The target is an HTH marR-type domain-containing protein.

Target sequence: MAVVSDDLLALENQVCFGLAVATRSVIALYRPMLAPLSLTHPQYLVMLALWERDPRSVKDLSATLQLEPATLSPLLKRLESTGYIVRKRRVSDERTLDVTLTPEGRALRAEAKTIPPRIVERLRLPMSELESLREGLNALVAAAVRAD

Starting binder: STPQEEENQADLERILKEAEELIAELDKYIALSKEKGFKEEAKFAQDLRKDTLELYESLKKNGFDLKLIDKYEEQKILTETGLSYLRWLFSQLQ

All structures and changes in binding described here are computed predictions, not laboratory measurements.

The first mutant of the starting binder, our initial reference, is Asp70Gln + Glu74Trp, on helix 3. Asp70 contacts the target's Thr40, hydrogen-bonds to its Gln43 and pairs with its Arg78. Glu74 lies against target Ile27, Thr40 and Pro42, with a salt bridge to Arg31 and a hydrogen bond to the His41 backbone. The mutant scores far below the reference and cannot be placed reliably on the target. A bulky, neutral indole probably cannot replace the Glu74 carboxylate, though either mutation could be responsible.

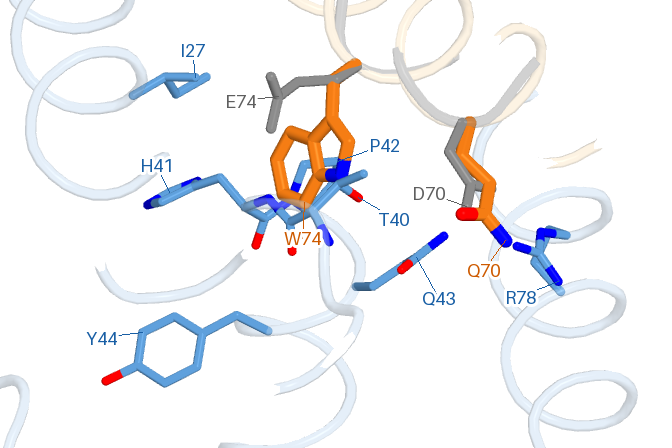
Glu74Trp and Asp70Gln near target Thr40, Pro42, Gln43 and Arg78, with old side chains gray, new ones orange and target residues blue. In every panel, a dashed line is a polar contact in that particular model; only those that persist from model to model count as bonds in the text.

Next is Phe44Val + Asp51Glu + Trp88Tyr. On helix 2, Phe44 covers target Phe17, Ala20 and Val21, and Asp51 pairs with target Arg24; on helix 3, Trp88 rests against target Glu12 and Asn13. Predicted binding is about the same, so the reference stays. Val44 reaches only target Phe17, Glu51 has no lasting partner, and Tyr88 meets target Cys16. These positions apparently have some latitude, unless gains and losses cancel.

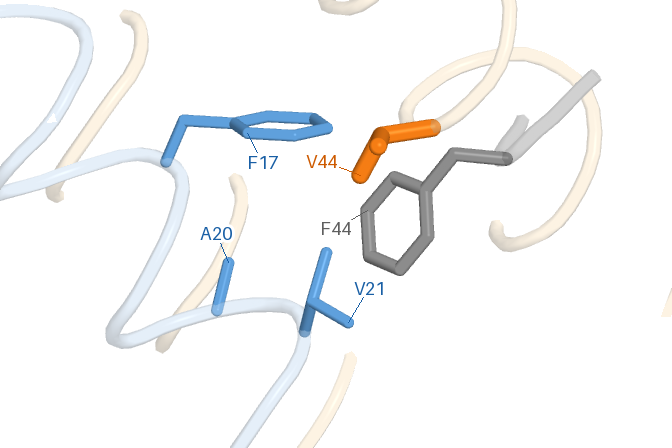
Phe44Val beside target Phe17, Ala20 and Val21.

Asp11Pro + Ile77Ala changes a helix 1 aspartate paired with target Lys77 and a helix 3 isoleucine seated against target Pro42 and Thr71. It ranks much lower, and no dependable binding mode emerges. Proline may disrupt the helix, and alanine would give up nonpolar contact, but the effects cannot be separated.

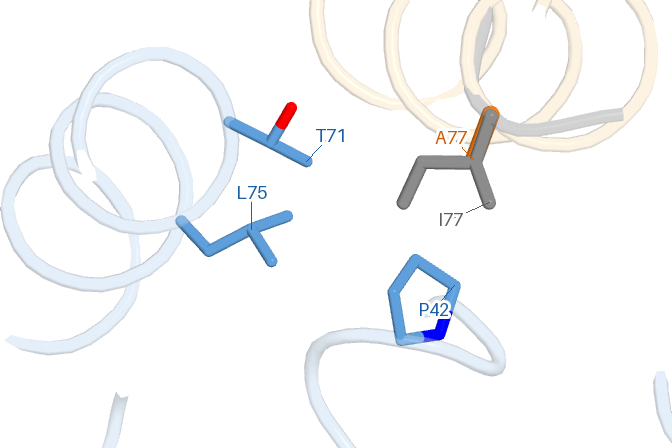
Ile77Ala with target Pro42, Thr71 and Leu75.

In Asp47Glu + Asp51Trp, both helix 2 positions face target Arg24, which Asp47 grazes and Asp51 holds in a salt bridge. The mutant comes out roughly level with the reference and is not kept. Glu47 makes no persistent contact, while Trp51 lies against the arginine. Either that packing compensates for the ion pair, or the pair contributes little.

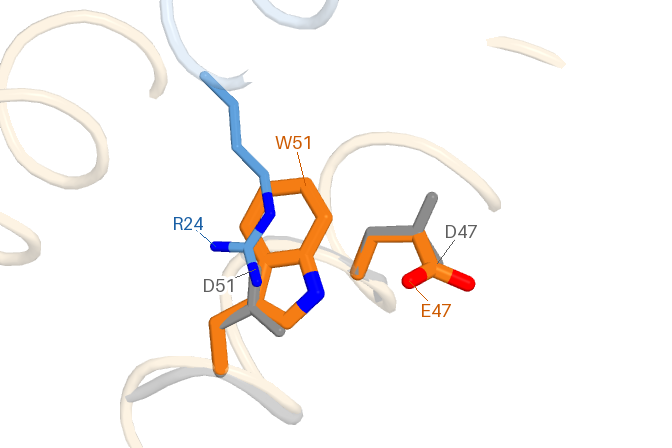
Asp51Trp and Asp47Glu around target Arg24.

Glu74Trp + Leu89His replaces the glutamate bridging to target Arg31, along with a helix 3 leucine that just reaches target Asn13. This is a far poorer predicted binder, with no trustworthy placement. Both Trp74 mutants fare badly with different companion mutations, which points to Glu74 as important without isolating it.

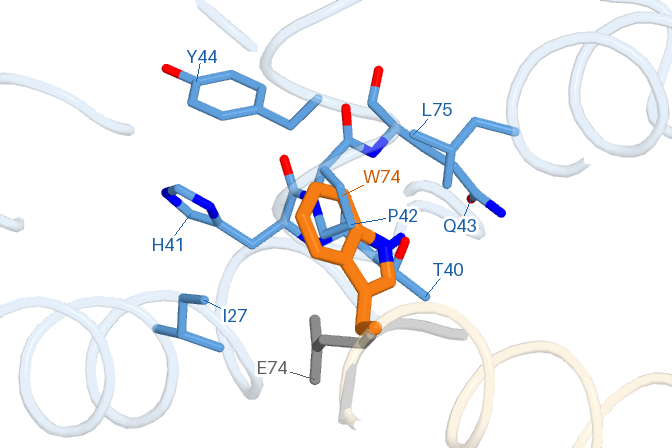
Glu74Trp among target Ile27, Thr40, His41 and Pro42.

Glu41Ile + Phe44Leu + Glu73Phe spans helices 2 and 3. Glu41 brushes target Phe17, Phe44 covers the nonpolar patch around that ring, and Glu73 leans on target Pro74. The mutant is predicted to bind much worse. Its position on the target is too uncertain for contacts to tell us which mutation does the damage.

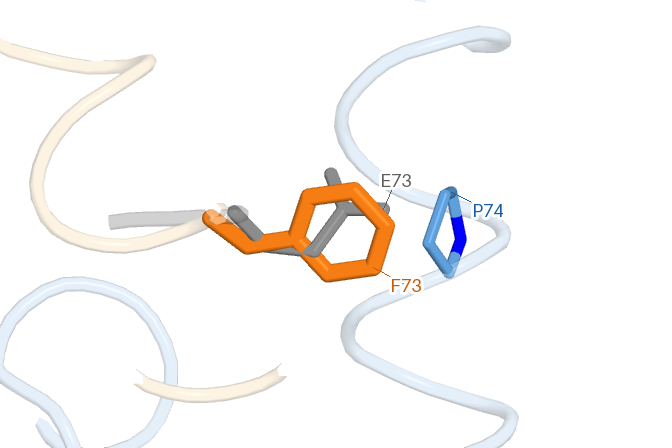
Glu73Phe next to target Pro74.

Leu78His alters a single helix 3 residue, nestled against target Thr23, Arg24 and Ile27. On its own it drops the design far below the reference, leaving no reliable model of the complex. The site probably wants an aliphatic side chain, since a flat, polar imidazole is a poor match for the target's isoleucine and the hydrocarbon stem of its arginine.

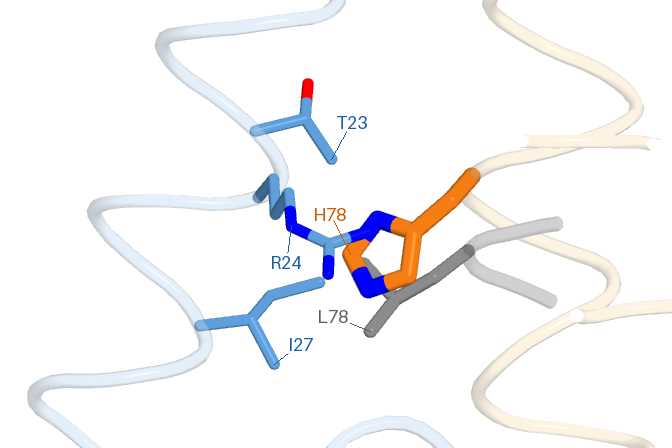
Leu78His facing target Thr23, Arg24 and Ile27.

Asp11Trp + Ile77Asn returns to the salt bridge with target Lys77 and the nonpolar contact with target Pro42 and Thr71. It ranks far lower and has no well-defined docking. With no proline to blame this time, I suspect that at least one of the original side chains matters in itself.

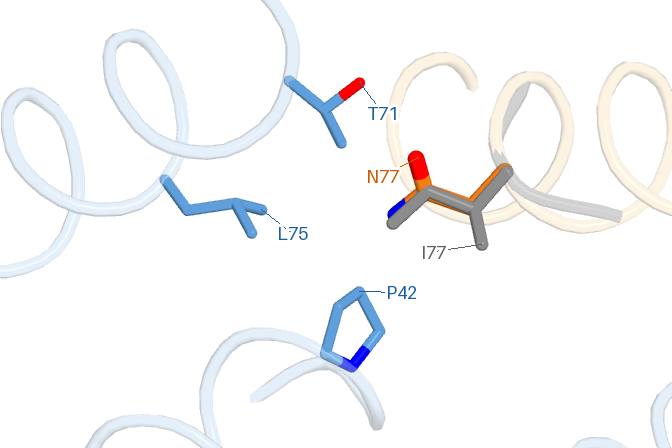
Ile77Asn with target Pro42, Thr71 and Leu75.

Glu73Asp shortens the helix 3 acid lying against target Pro74 by one methylene. The mutant is a better predicted binder and becomes the reference. Asp73 only skims target Pro74 and Leu75, so the contacts do not explain the gain. Perhaps a shorter acid is easier to accommodate beside these nonpolar residues.

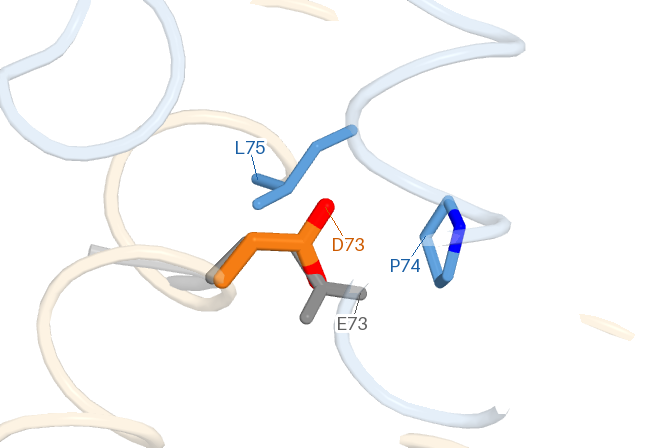
Glu73Asp beside target Pro74 and Leu75.

On that background comes Asp70Ser + Leu78Ile. Asp70 engages target Thr40, Gln43 and Arg78, while the binder's Leu78 sits against target Thr23, Arg24 and Ile27. The pair scores far above the reference, and both mutations are carried forward. Ser70 retains only the hydrogen bond to target Gln43, and Ile78 contacts target Arg24 and Ile27. Target Arg78 now pairs with binder Asp11, although the like-charged binder Arg14 is close by, and binder Leu66 picks up target Ser81. The smaller serine may let the arginine rearrange, or the β-branched isoleucine may fit better; neither is tested alone.

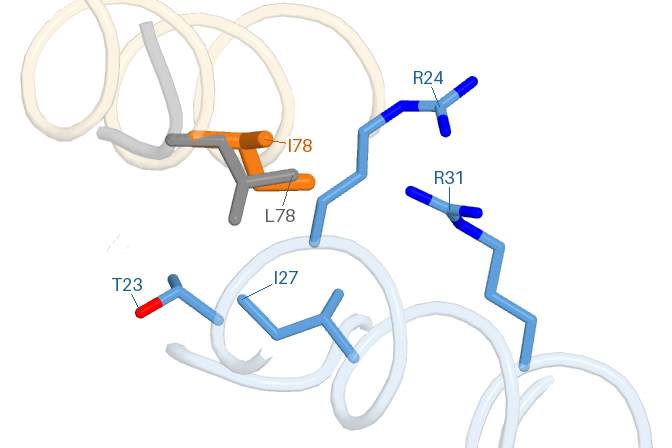
Leu78Ile among target Thr23, Arg24, Ile27 and Arg31.

Phe44Tyr + Asp51His adds a hydroxyl to the ring covering target Phe17, Ala20 and Val21, and replaces the acid paired with target Arg24. Predicted binding is much worse. Tyr44 keeps the patch and also reaches the arginine, but His51 has no stable contact, and binder Glu41 and Asp47 lose their packing against target Phe17 and Arg24, respectively. Since earlier mutants give up the Asp51 salt bridge without evident cost, a hydroxyl at a nonpolar surface is the likelier problem, though histidine is not cleared.

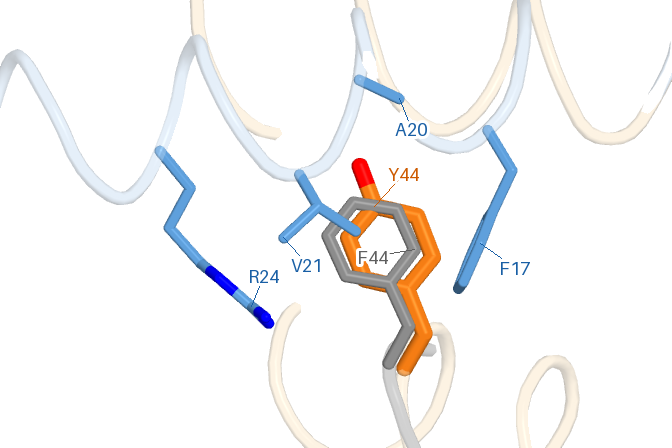
Phe44Tyr against target Phe17, Ala20, Val21 and Arg24.

Glu40Asp + Phe44Asp + Leu48Pro lies entirely in helix 2, where Glu40 and Phe44 both contact target Phe17 and Leu48 lightly touches target Arg24. The mutant falls far below the reference. Asp40 and Pro48 make only marginal contact. Asp44 still meets target Phe17 and forms a salt bridge to Arg24, which loses its bridge to binder Asp51. A charge on the nonpolar patch and a proline within the helix are both plausible causes.

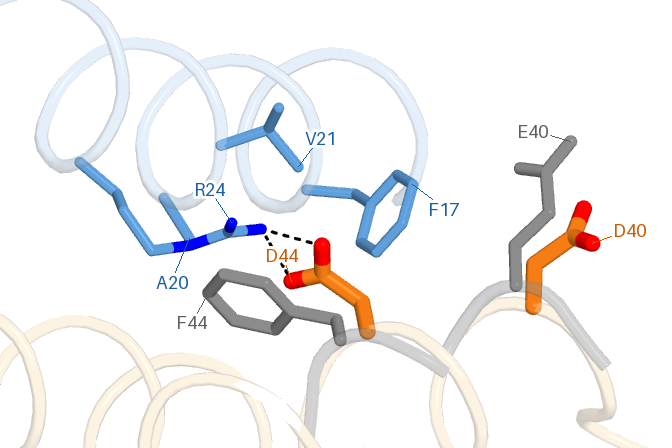
Phe44Asp and Glu40Asp near target Phe17, Ala20, Val21 and Arg24.

Glu7Asp + Ile69Ala + Trp88Leu makes three side chains smaller. Glu7, on helix 1, lies along target Lys77 and pairs with it; on helix 3, Ile69 contacts target Arg78, and Trp88 covers target Glu12, Asn13 and Cys16. This mutant ranks higher and takes over as the reference. Asp7 preserves the salt bridge, Ala69 still meets the arginine, and Leu88 merely grazes target Cys16. The reduced contacts do not account for the gain, but they suggest that the original bulk is dispensable.

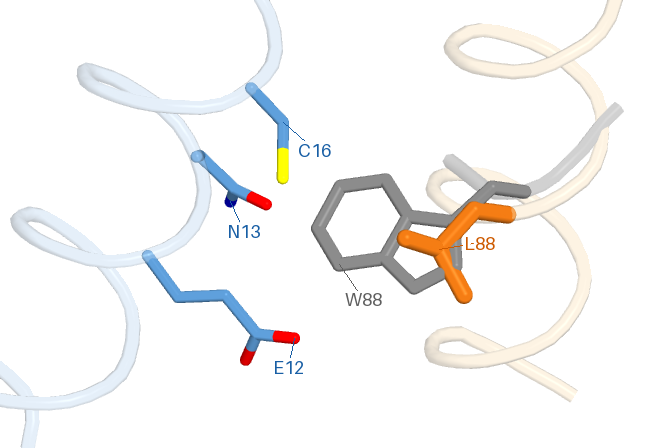
Trp88Leu with target Glu12, Asn13 and Cys16.

Asp73Gly + Glu74His removes neighboring acids: Asp73, by now paired with target Arg78, and Glu74, bonded to target Arg31 and the His41 backbone. The result is a much poorer predicted binder whose placement is unresolved. Histidine is unlikely to reproduce the glutamate's interactions, and glycine may loosen helix 3 as well as forfeiting a salt bridge.

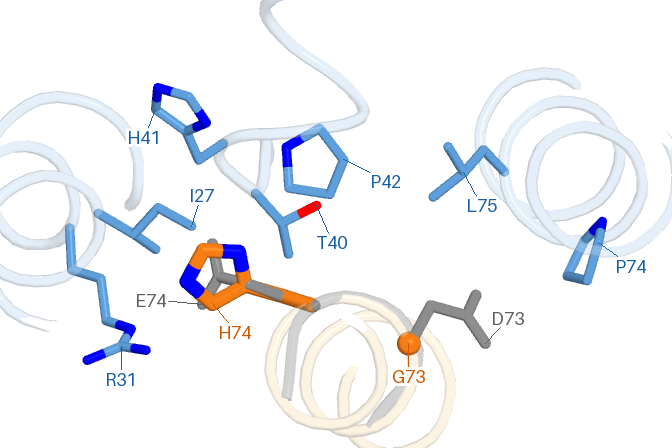
Glu74His and Asp73Gly near target Arg31, His41, Pro42 and Pro74.

Asp73Gln + Ile78Trp neutralizes the same partner of target Arg78 and enlarges the binder residue resting on target Arg24 and Ile27. It scores far below the reference, with no credible bound arrangement. Tryptophan may be too large for a site that accepts leucine and isoleucine, though the lost charge could also contribute.

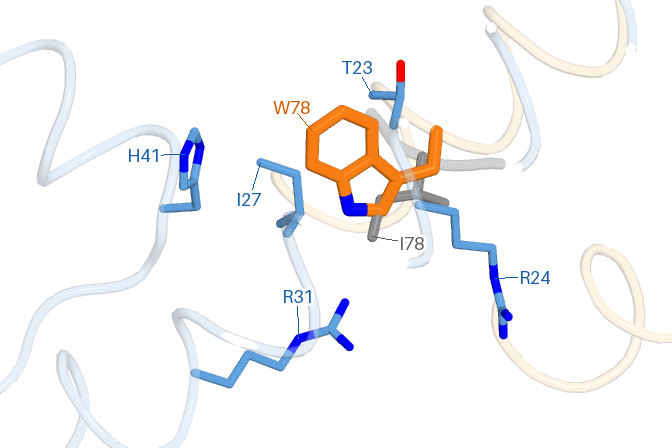
Ile78Trp among target Thr23, Arg24, Ile27, Arg31 and His41.

The best design overall is Glu7Asp + Ile69Ala + Asp70Ser + Glu73Asp + Leu78Ile + Trp88Leu. It ranks far above the starting binder, and its interface is predicted with confidence.

Final sequence: STPQEEDNQADLERILKEAEELIAELDKYIALSKEKGFKEEAKFAQDLRKDTLELYESLKKNGFDLKLASKYDEQKIITETGLSYLRLLFSQLQ

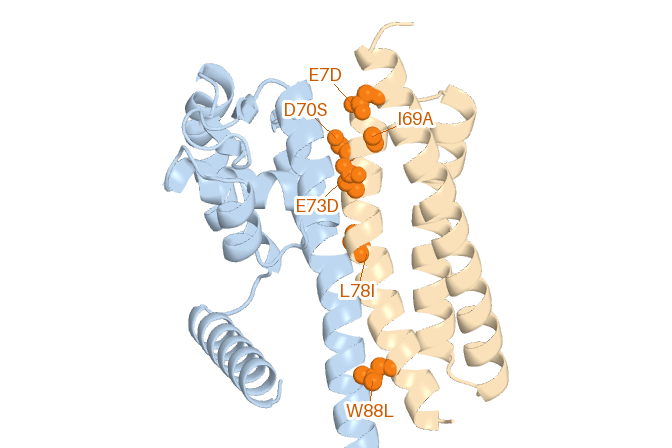
The final complex, with the target pale blue, the binder pale orange and side chains that differ from the start as orange spheres.

Against this target, the predictions favor an interface centered on binder helix 3. They prefer glutamate at 74, reaching target Arg31 and the His41 backbone, and a medium-sized aliphatic residue at 78, against target Arg24 and Ile27. Aspartate outranks glutamate at 73, and serine at 70 suffices for the hydrogen bond to target Gln43. Binder Ile77 appears to supply useful nonpolar contact with target Pro42 and Thr71. Only positions 73 and 78 are tested singly, so the other preferences are less certain.

Around that center, the predictions favor a nonpolar residue at binder position 44 over target Phe17, with phenylalanine retained and valine tolerated in one combination. The best design also keeps acids at 7 and 11 facing target Lys77, whereas binder positions 51, 69 and 88 look more forgiving. The changes to avoid are histidine at 78 and, judging from combined mutations, tryptophan at 78, aromatic residues at 74, loss of the acid at 73, small or polar residues at 77, polar groups at 44, and proline within the helices.